# Minibinder variants against a bacterial nuclease-domain protein

The target is a bacterial Phage-Barnase-EndoU-ColicinE5/D-RelE like nuclease 3 domain-containing protein.

Target sequence: MLKQPYHDFDAFLKACKVRARSRVVVLRKAQDDARNDFGLKTSGEILRFIANGGLEQLEFINSKLWENNPDPSRPVIVDGYEFVSRMKRGYVALMFNKVTGYWTIKSFHISDNANLPFVDAFKKAGFISGGDNE

Starting minibinder sequence: PSEEEVLEGMLRFLQEQLADTEALYRNARRRGKSKKRQRNLKSDLKIIRLLIRKVRARLRRERRRRRRQ

All structures and changes in binding described here are computed predictions, not measurements.

## 1. Binder positions 41, 47 and 51

Leu41Ile, Ile47Tyr and Leu51Phe, all in the binder's second helix, are predicted to be severely damaging relative to the starting design. Originally, Leu41 rests against target Ile110, Ile47 against Leu116, and Leu51 against Phe122 and Ile128. The variant cannot be placed reliably, so its contacts are unknown, but the new rings may be too bulky for these hydrophobic sites.

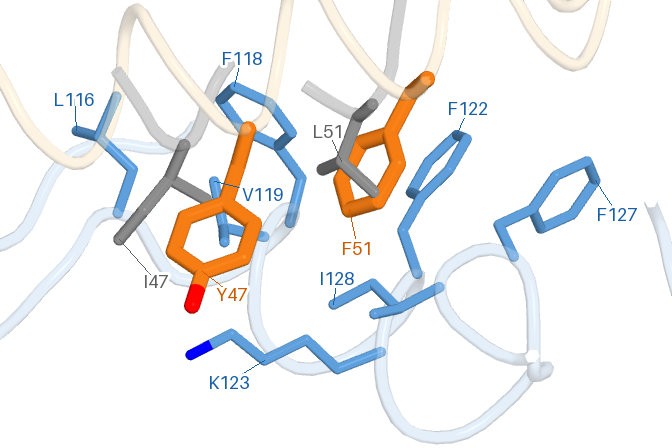
Leu51Phe and Ile47Tyr near target Leu116, Phe122 and Ile128, with old side chains gray, new ones orange and target residues blue. Dashes in these pictures mark polar contacts in a single prediction; the text counts only contacts that most of the models share.

## 2. Binder positions 13, 41 and 58

With Phe13Ile, Leu41Arg and Arg58Asn, predicted affinity decreases sharply and no dependable complex emerges. Phe13, in the first helix, normally contacts target Met87, Phe118 and Phe122, while Arg58, in the second, lies along Phe127 and hydrogen-bonds to the Gly126 backbone. Shortening both could sacrifice these contacts, and Arg41 may put a charge against the target's nonpolar Ile110.

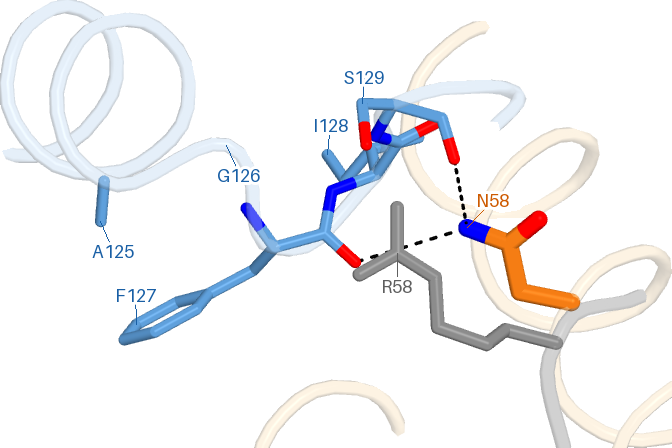
Arg58Asn beside target Gly126 and Phe127.

## 3. Binder positions 10, 14 and 48

Met10Phe, Leu14Phe and Ile48Thr are predicted to be highly damaging, leaving the binding mode unresolved. In the first helix, Met10 meets target Phe122 and Phe127, and Leu14 meets Phe122. In the second, Ile48 covers target Leu116 and Phe118. Rigid rings may crowd this aromatic surface, while threonine offers it less hydrophobic area.

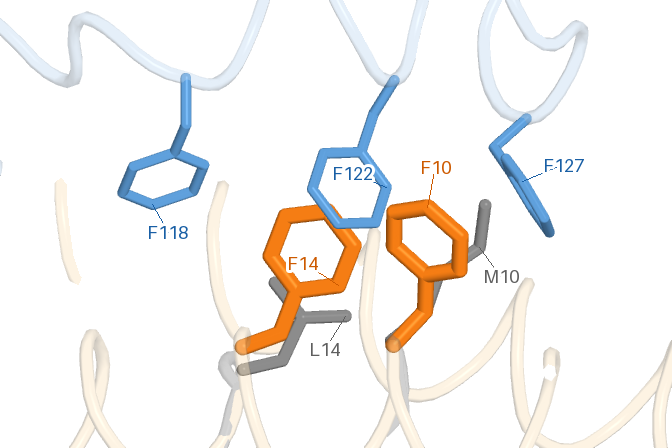
Met10Phe and Leu14Phe, overlaid on the earlier design's pose, near target Phe118, Phe122 and Phe127.

## 4. Binder positions 31, 44 and 47

Predicted affinity decreases with Arg31Ile, Asp44Tyr and Ile47Val. At the end of the first helix, isoleucine only grazes target Asn36, which Arg31 lay against. Tyr44 and Val47 maintain contact with target Leu116, but binder Leu41 parts from Ile110. Either loss of packing could contribute.

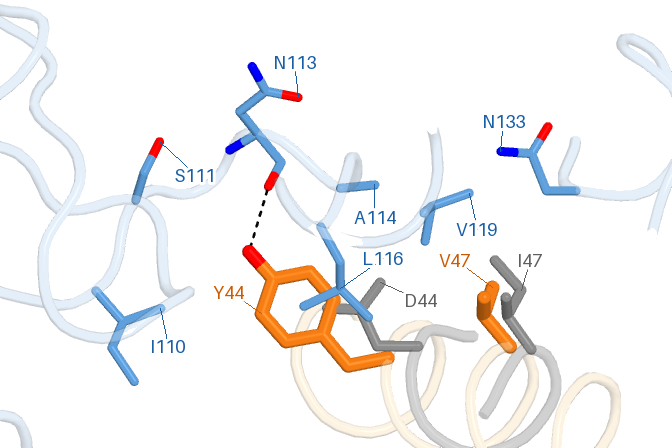
Asp44Tyr and Ile47Val near target Ile110, Ala114 and Leu116.

## 5. Binder positions 7, 24 and 33

Leu7Phe, Leu24Met and Lys33Glu produce a large decrease in predicted affinity, with no credible placement. In the first helix, Leu7 originally touches target Phe127, and Leu24 nestles among Asp37, Lys88 and Ile110. Lys33, in the loop between the helices, forms a salt bridge with target Asp33. Glutamate would probably turn that attraction into repulsion, although it could relieve the like-charge pairing with target Lys29.

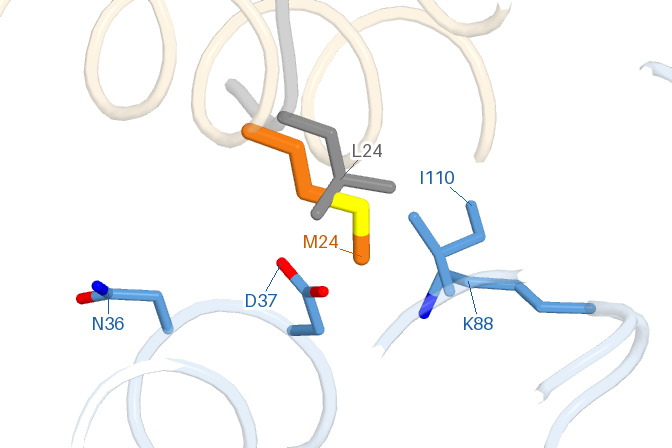
Leu24Met among target Asp37, Lys88 and Ile110.

## 6. Binder positions 31, 34 and 55

Arg31Leu, Ser34Gly and Val55Ser are predicted to be damaging, so the starting design remains the best design so far. Leu31 scarcely reaches target Asn36, and Gly34 gives up the loop serine's faint contact with Asp112. In the second helix, Ser55 retains little of valine's contact with target Phe127, plausibly because a small polar side chain covers a ring poorly.

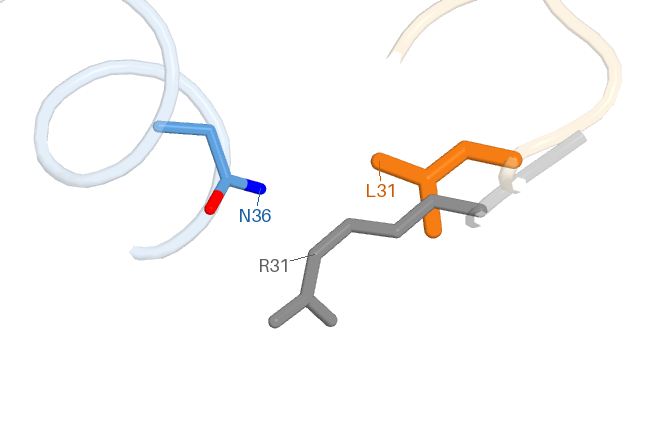
Arg31Leu beside target Asn36.

## 7. Binder positions 27, 40 and 47

Predicted affinity increases with Asn27Ser, Asn40Gly and Ile47Leu, and this variant becomes the best design so far. Leu47 keeps target Leu116 and also reaches Val119. Ser27, in the first helix, largely withdraws from target Asn36. Gly40, in the second, forfeits asparagine's hydrogen bond to the Asp112 backbone and only brushes Ala114.

Meanwhile, binder Arg31 gains salt bridges with target Asp33 and Asp37, and binder Arg37 loses its bridge to Asp37. The wider hydrophobic contact and rearranged charges may outweigh the losses, but the substitutions cannot be credited separately.

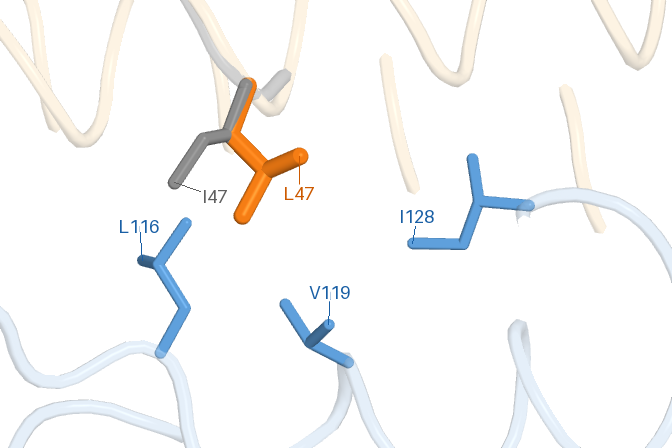
Ile47Leu near target Leu116, Val119 and Ile128.

## 8. Binder positions 20, 24 and 37

Against this new baseline, Asp20Trp, Leu24Lys and Arg37Asn are predicted to be severely damaging, and the complex becomes uncertain. Asp20, in the first helix, lies at the fringe of target Lys88, where tryptophan adds bulk and Lys24 could add repulsion. Binder Arg37, early in the second helix, hydrogen-bonds to target His109, lies against Ile110 and pairs with Asp112. Asparagine lacks both its reach and its charge.

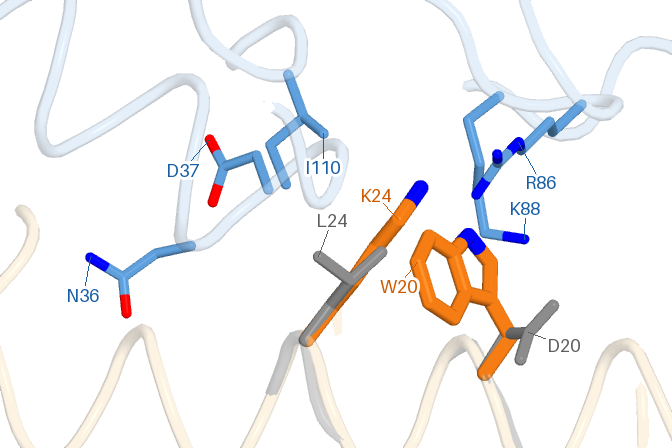
Leu24Lys and Asp20Trp, overlaid on the earlier design's pose, near target Asp37, Lys88 and Ile110.

## 9. Binder positions 33, 37 and 40

Predicted affinity decreases steeply with Lys33Tyr, Arg37Tyr and Gly40Ala, and no trustworthy pose results. Alanine adds just a methyl group near target Ala114. The tyrosines seem likelier causes, since neither can reproduce the original salt bridges, from Lys33 to target Asp33 and from Arg37 to target Asp112.

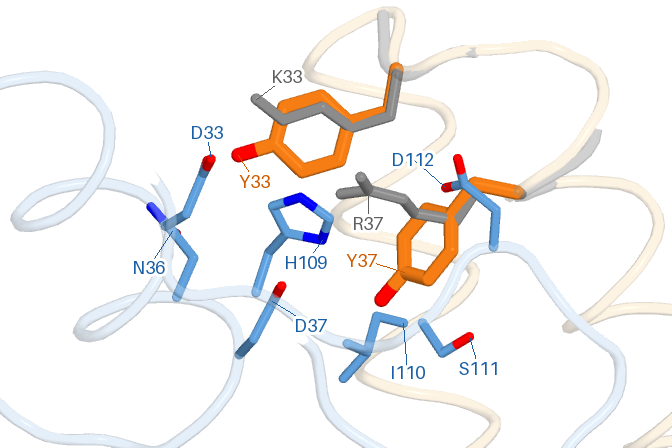
Arg37Tyr and Lys33Tyr, overlaid on the earlier design's pose, near target Asp33, His109 and Asp112.

## 10. Binder positions 24, 31 and 58

Leu24Ile, Arg31Lys and Arg58Tyr are predicted to be strongly damaging. Ile24 retains target Lys88 and Ile110 but loses Asp37. Lys31 loses the salt bridges to target Asp33 and Asp37 and hardly meets Asn36. Tyr58 preserves arginine's contacts with target Gly126 and Phe127, and binder Asp20 gains a salt bridge to Lys88. The damage therefore probably centers on the target's acidic helix.

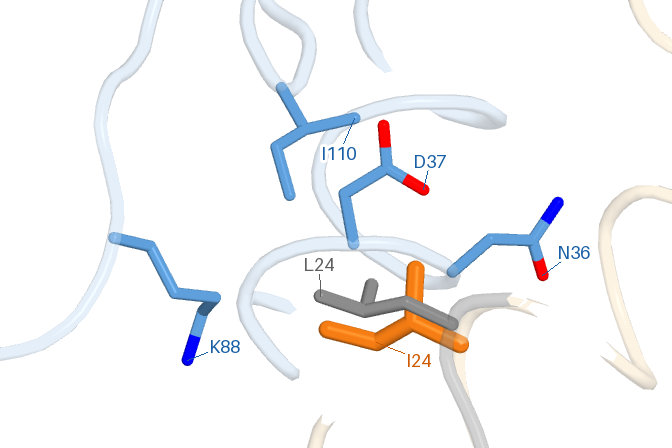
Leu24Ile among target Asp37, Lys88 and Ile110.

## 11. Binder positions 34, 37 and 53

A large decrease in predicted affinity follows Ser34Asp, Arg37Asn and Arg53Lys. Asp34 brings a negative charge close to target Asp112. Asn37 hydrogen-bonds to that aspartate but loses arginine's salt bridge and its contacts with target His109 and Ile110. In the second helix, Lys53 drops a marginal contact with target Glu134. Exchanging attraction for repulsion around Asp112 is a likely explanation.

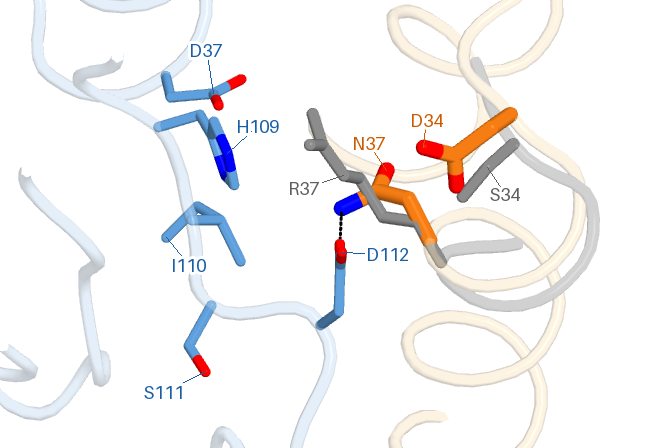
Arg37Asn and Ser34Asp near target His109, Ile110 and Asp112.

## 12. Binder positions 14, 41 and 44

Leu14Trp, Leu41Val and Asp44Tyr are predicted to be very damaging, with no convincing binding mode. Leu14 fits against target Phe118 and Phe122, where tryptophan may be too large. Leu41 by now only skims target Ile110. Tyrosine in place of Asp44 could still contact target Leu116 in variant 4, which makes crowding at position 14 the more plausible suspect.

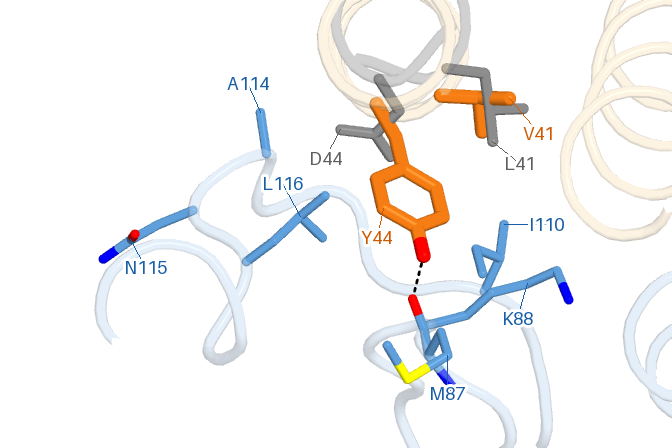
Asp44Tyr and Leu41Val near target Ile110, Ala114 and Leu116.

## 13. Binder positions 7, 31 and 37

Under Leu7Arg, Arg31Lys and Arg37Thr, predicted affinity decreases greatly and the binder's placement is unreliable. Arg7 introduces a charge where leucine covered target Phe127. The other substitutions remove the arginines that engage target Asp33, Asp37 and Asp112, so the hydrophobic and charged regions may both suffer.

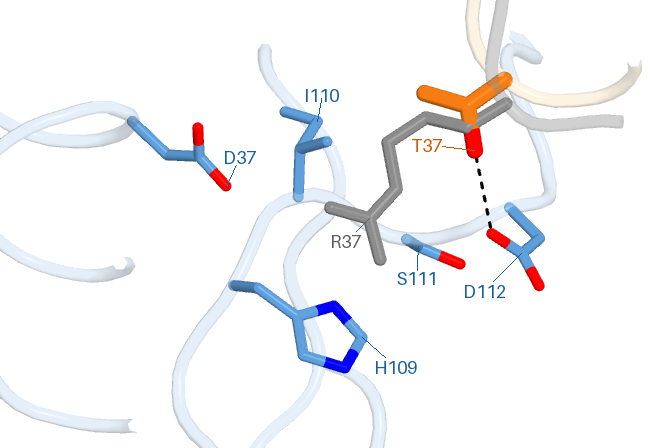
Arg37Thr near target His109, Ile110 and Asp112.

## 14. Binder positions 7, 31 and 50

Leu7Phe, Arg31Lys and Leu50Met are predicted to be damaging. Phe7 stays against target Phe127. In the second helix, Leu50 contacted target Ile128 and Glu134, whereas methionine only grazes Phe127 and Ile128. Lys31 hydrogen-bonds to target Asn36 but again lacks the salt bridges, suggesting that arginine's broad guanidinium group matters beyond its charge.

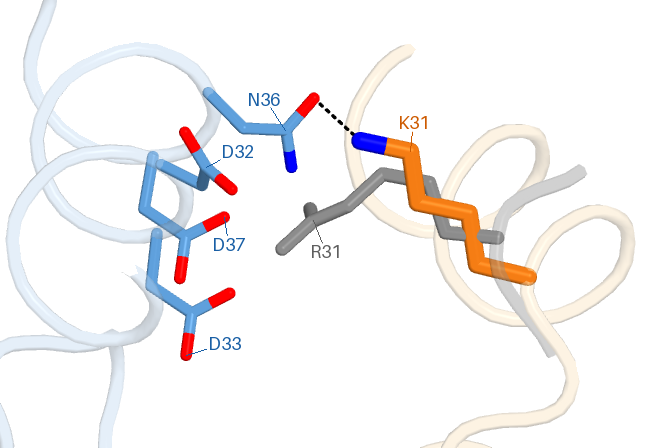
Arg31Lys near target Asp33, Asn36 and Asp37.

## 15. Binder positions 14, 36 and 51

Predicted affinity decreases drastically with Leu14Tyr, Lys36Arg and Leu51Phe, leaving the complex poorly defined. Binder Lys36, at the start of the second helix, touches target Asp112 and hydrogen-bonds to Asn113, roles arginine could conceivably fill. Both replaced leucines abut target Phe122, and rings may overfill that space, consistent with variants 1, 3 and 12.

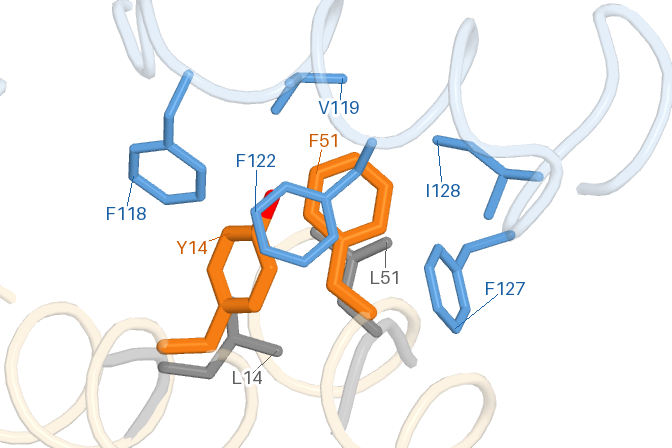
Leu51Phe and Leu14Tyr, overlaid on the earlier design's pose, around target Phe118, Phe122 and Ile128.

## 16. Binder positions 34, 48 and 54

Ser34Lys, Ile48Val and Lys54Arg are predicted to be tolerated, with affinity about unchanged, and variant 7 remains the best design so far. Lys34 turns a faint contact with target Asp112 into a salt bridge. Arg54, in the second helix, keeps lysine's contact with target Phe127 and adds a hydrogen bond to its backbone. The smaller Val48 loosens contact with target Leu116, perhaps cancelling these gains.

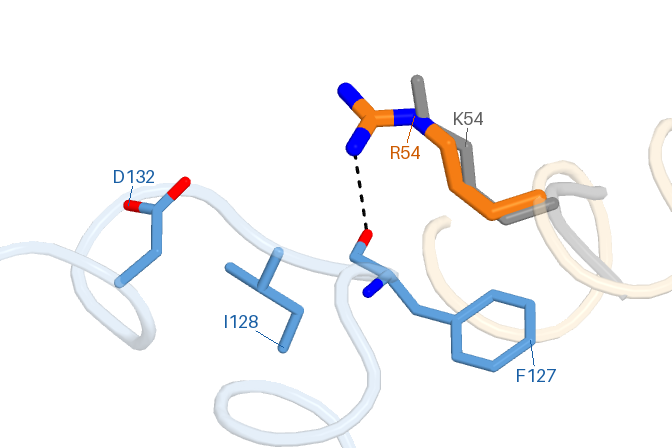
Lys54Arg near target Phe127, Ile128 and Asp132.

## 17. Binder positions 23, 51 and 54

Ala23Arg, Leu51Ile and Lys54Arg are predicted to be advantageous, and all are carried forward. In the first helix, Arg23 hydrogen-bonds to the backbone of target Asn36, where alanine made no lasting contact. Ile51 preserves packing with target Phe122 and Ile128, and Arg54 again bonds to the Phe127 backbone. Binder Asp20 gains a salt bridge with target Lys88, while Leu24 loses Ile110. The increase may reflect long side chains reaching backbone groups without added bulk beside Phe122.

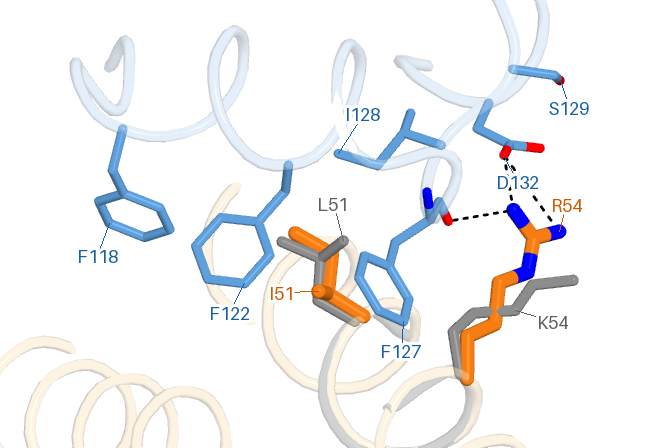
Leu51Ile and Lys54Arg near target Phe122, Phe127 and Ile128.

## 18. Binder positions 20, 34 and 43

Adding Asp20Glu, Ser34Lys and Ser43Lys increases predicted affinity, making this the best design so far. Glu20 maintains the salt bridge with target Lys88, and Lys34 again pairs with Asp112. In the second helix, Lys43 reaches target Ala114, where serine had no stable contact. These additions apparently outweigh binder Arg23 approaching the like-charged Lys88, and binder Gln17 losing a hydrogen bond to that target lysine.

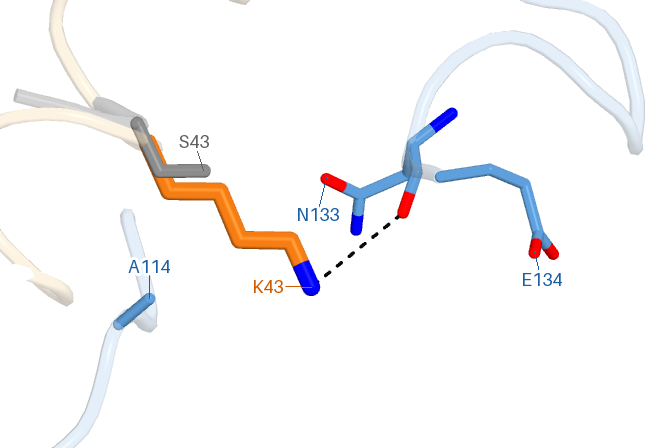
Ser43Lys near target Ala114, Asn133 and Glu134.

## 19. Binder positions 13, 14 and 17

Phe13Ala, Leu14Ile and Gln17Trp, all in the first helix, are predicted to be severely damaging. Ala13 loses target Phe118 and Phe122 and scarcely reaches Met87, while Ile14 retains Phe122. Trp17 trades glutamine's contact with target Phe118 for Met87, Leu116, Pro117 and Phe122, and hydrogen-bonds to the Met87 backbone.

Binder Leu47 shifts from target Val119 to Leu116, Arg58 bonds to the Ala125 backbone, and Ile48 also loses Phe118. The new contacts seem unable to compensate for uncovering Phe118.

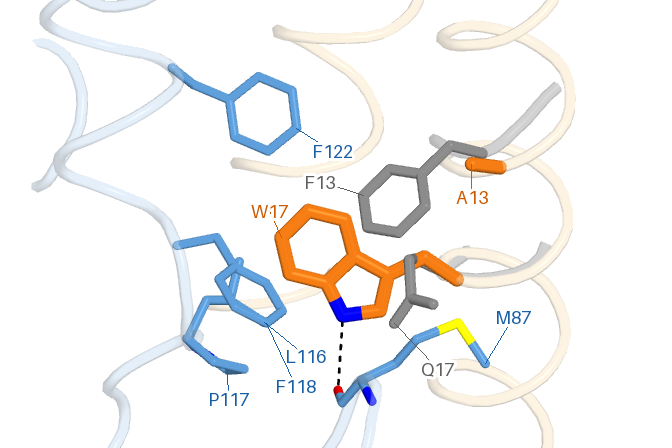
Gln17Trp and Phe13Ala near target Met87, Phe118 and Phe122.

## The resulting design

Variant 18 is the best overall, with a confidently modelled interface and a large increase in predicted affinity over the start. It carries Asp20Glu, Ala23Arg, Asn27Ser, Ser34Lys, Asn40Gly, Ser43Lys, Ile47Leu, Leu51Ile and Lys54Arg.

Final sequence: PSEEEVLEGMLRFLQEQLAETERLYRSARRRGKKKKRQRGLKKDLKLIRLIIRRVRARLRRERRRRRRQ

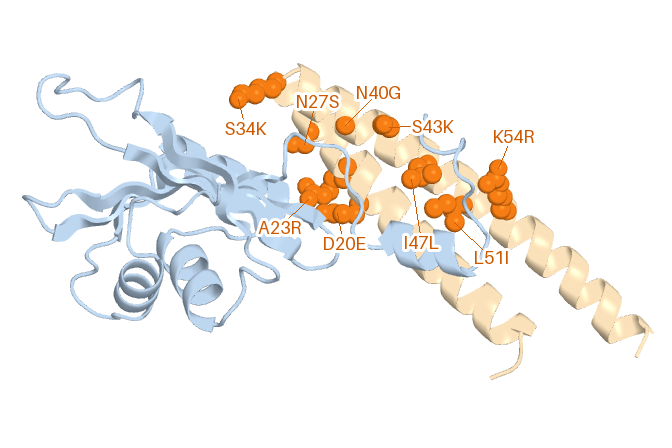
The final complex, with the target pale blue, the binder pale orange and side chains that differ from the start as orange spheres.

## What the predictions favor

Because substitutions always come in groups, preferences at individual positions are inferences.

The target's hydrophobic surface, from Leu116 to Ile128, favors close nonpolar packing from binder Leu7, Met10, Phe13, Leu14, Leu47, Ile48, Ile51 and Val55. Position 13 appears to need its ring, while positions 14, 47 and 51 suit medium-sized aliphatic side chains. Binder Leu24 fits among target Asp37, Lys88 and Ile110.

The target's acidic residues favor long, positive partners: binder Arg31 and Lys33 at target Asp33, Arg31 also at target Asp37, and binder Lys34 and Arg37 at Asp112. Target Lys88 suits an acidic side chain at binder position 20. At the margins, binder Arg23 and Arg54 reach the target backbone, Arg54 also pairs with Asp132, and Lys43 contacts Ala114.

The predictions disfavor aromatic residues at binder positions 14 and 51, small side chains at 13 and 55, and negative charge at 33 and 34. Every variant replacing binder Leu24, Arg31, Arg37 or Leu41 also has lower predicted affinity, even where the replacement is as conservative as lysine for Arg31.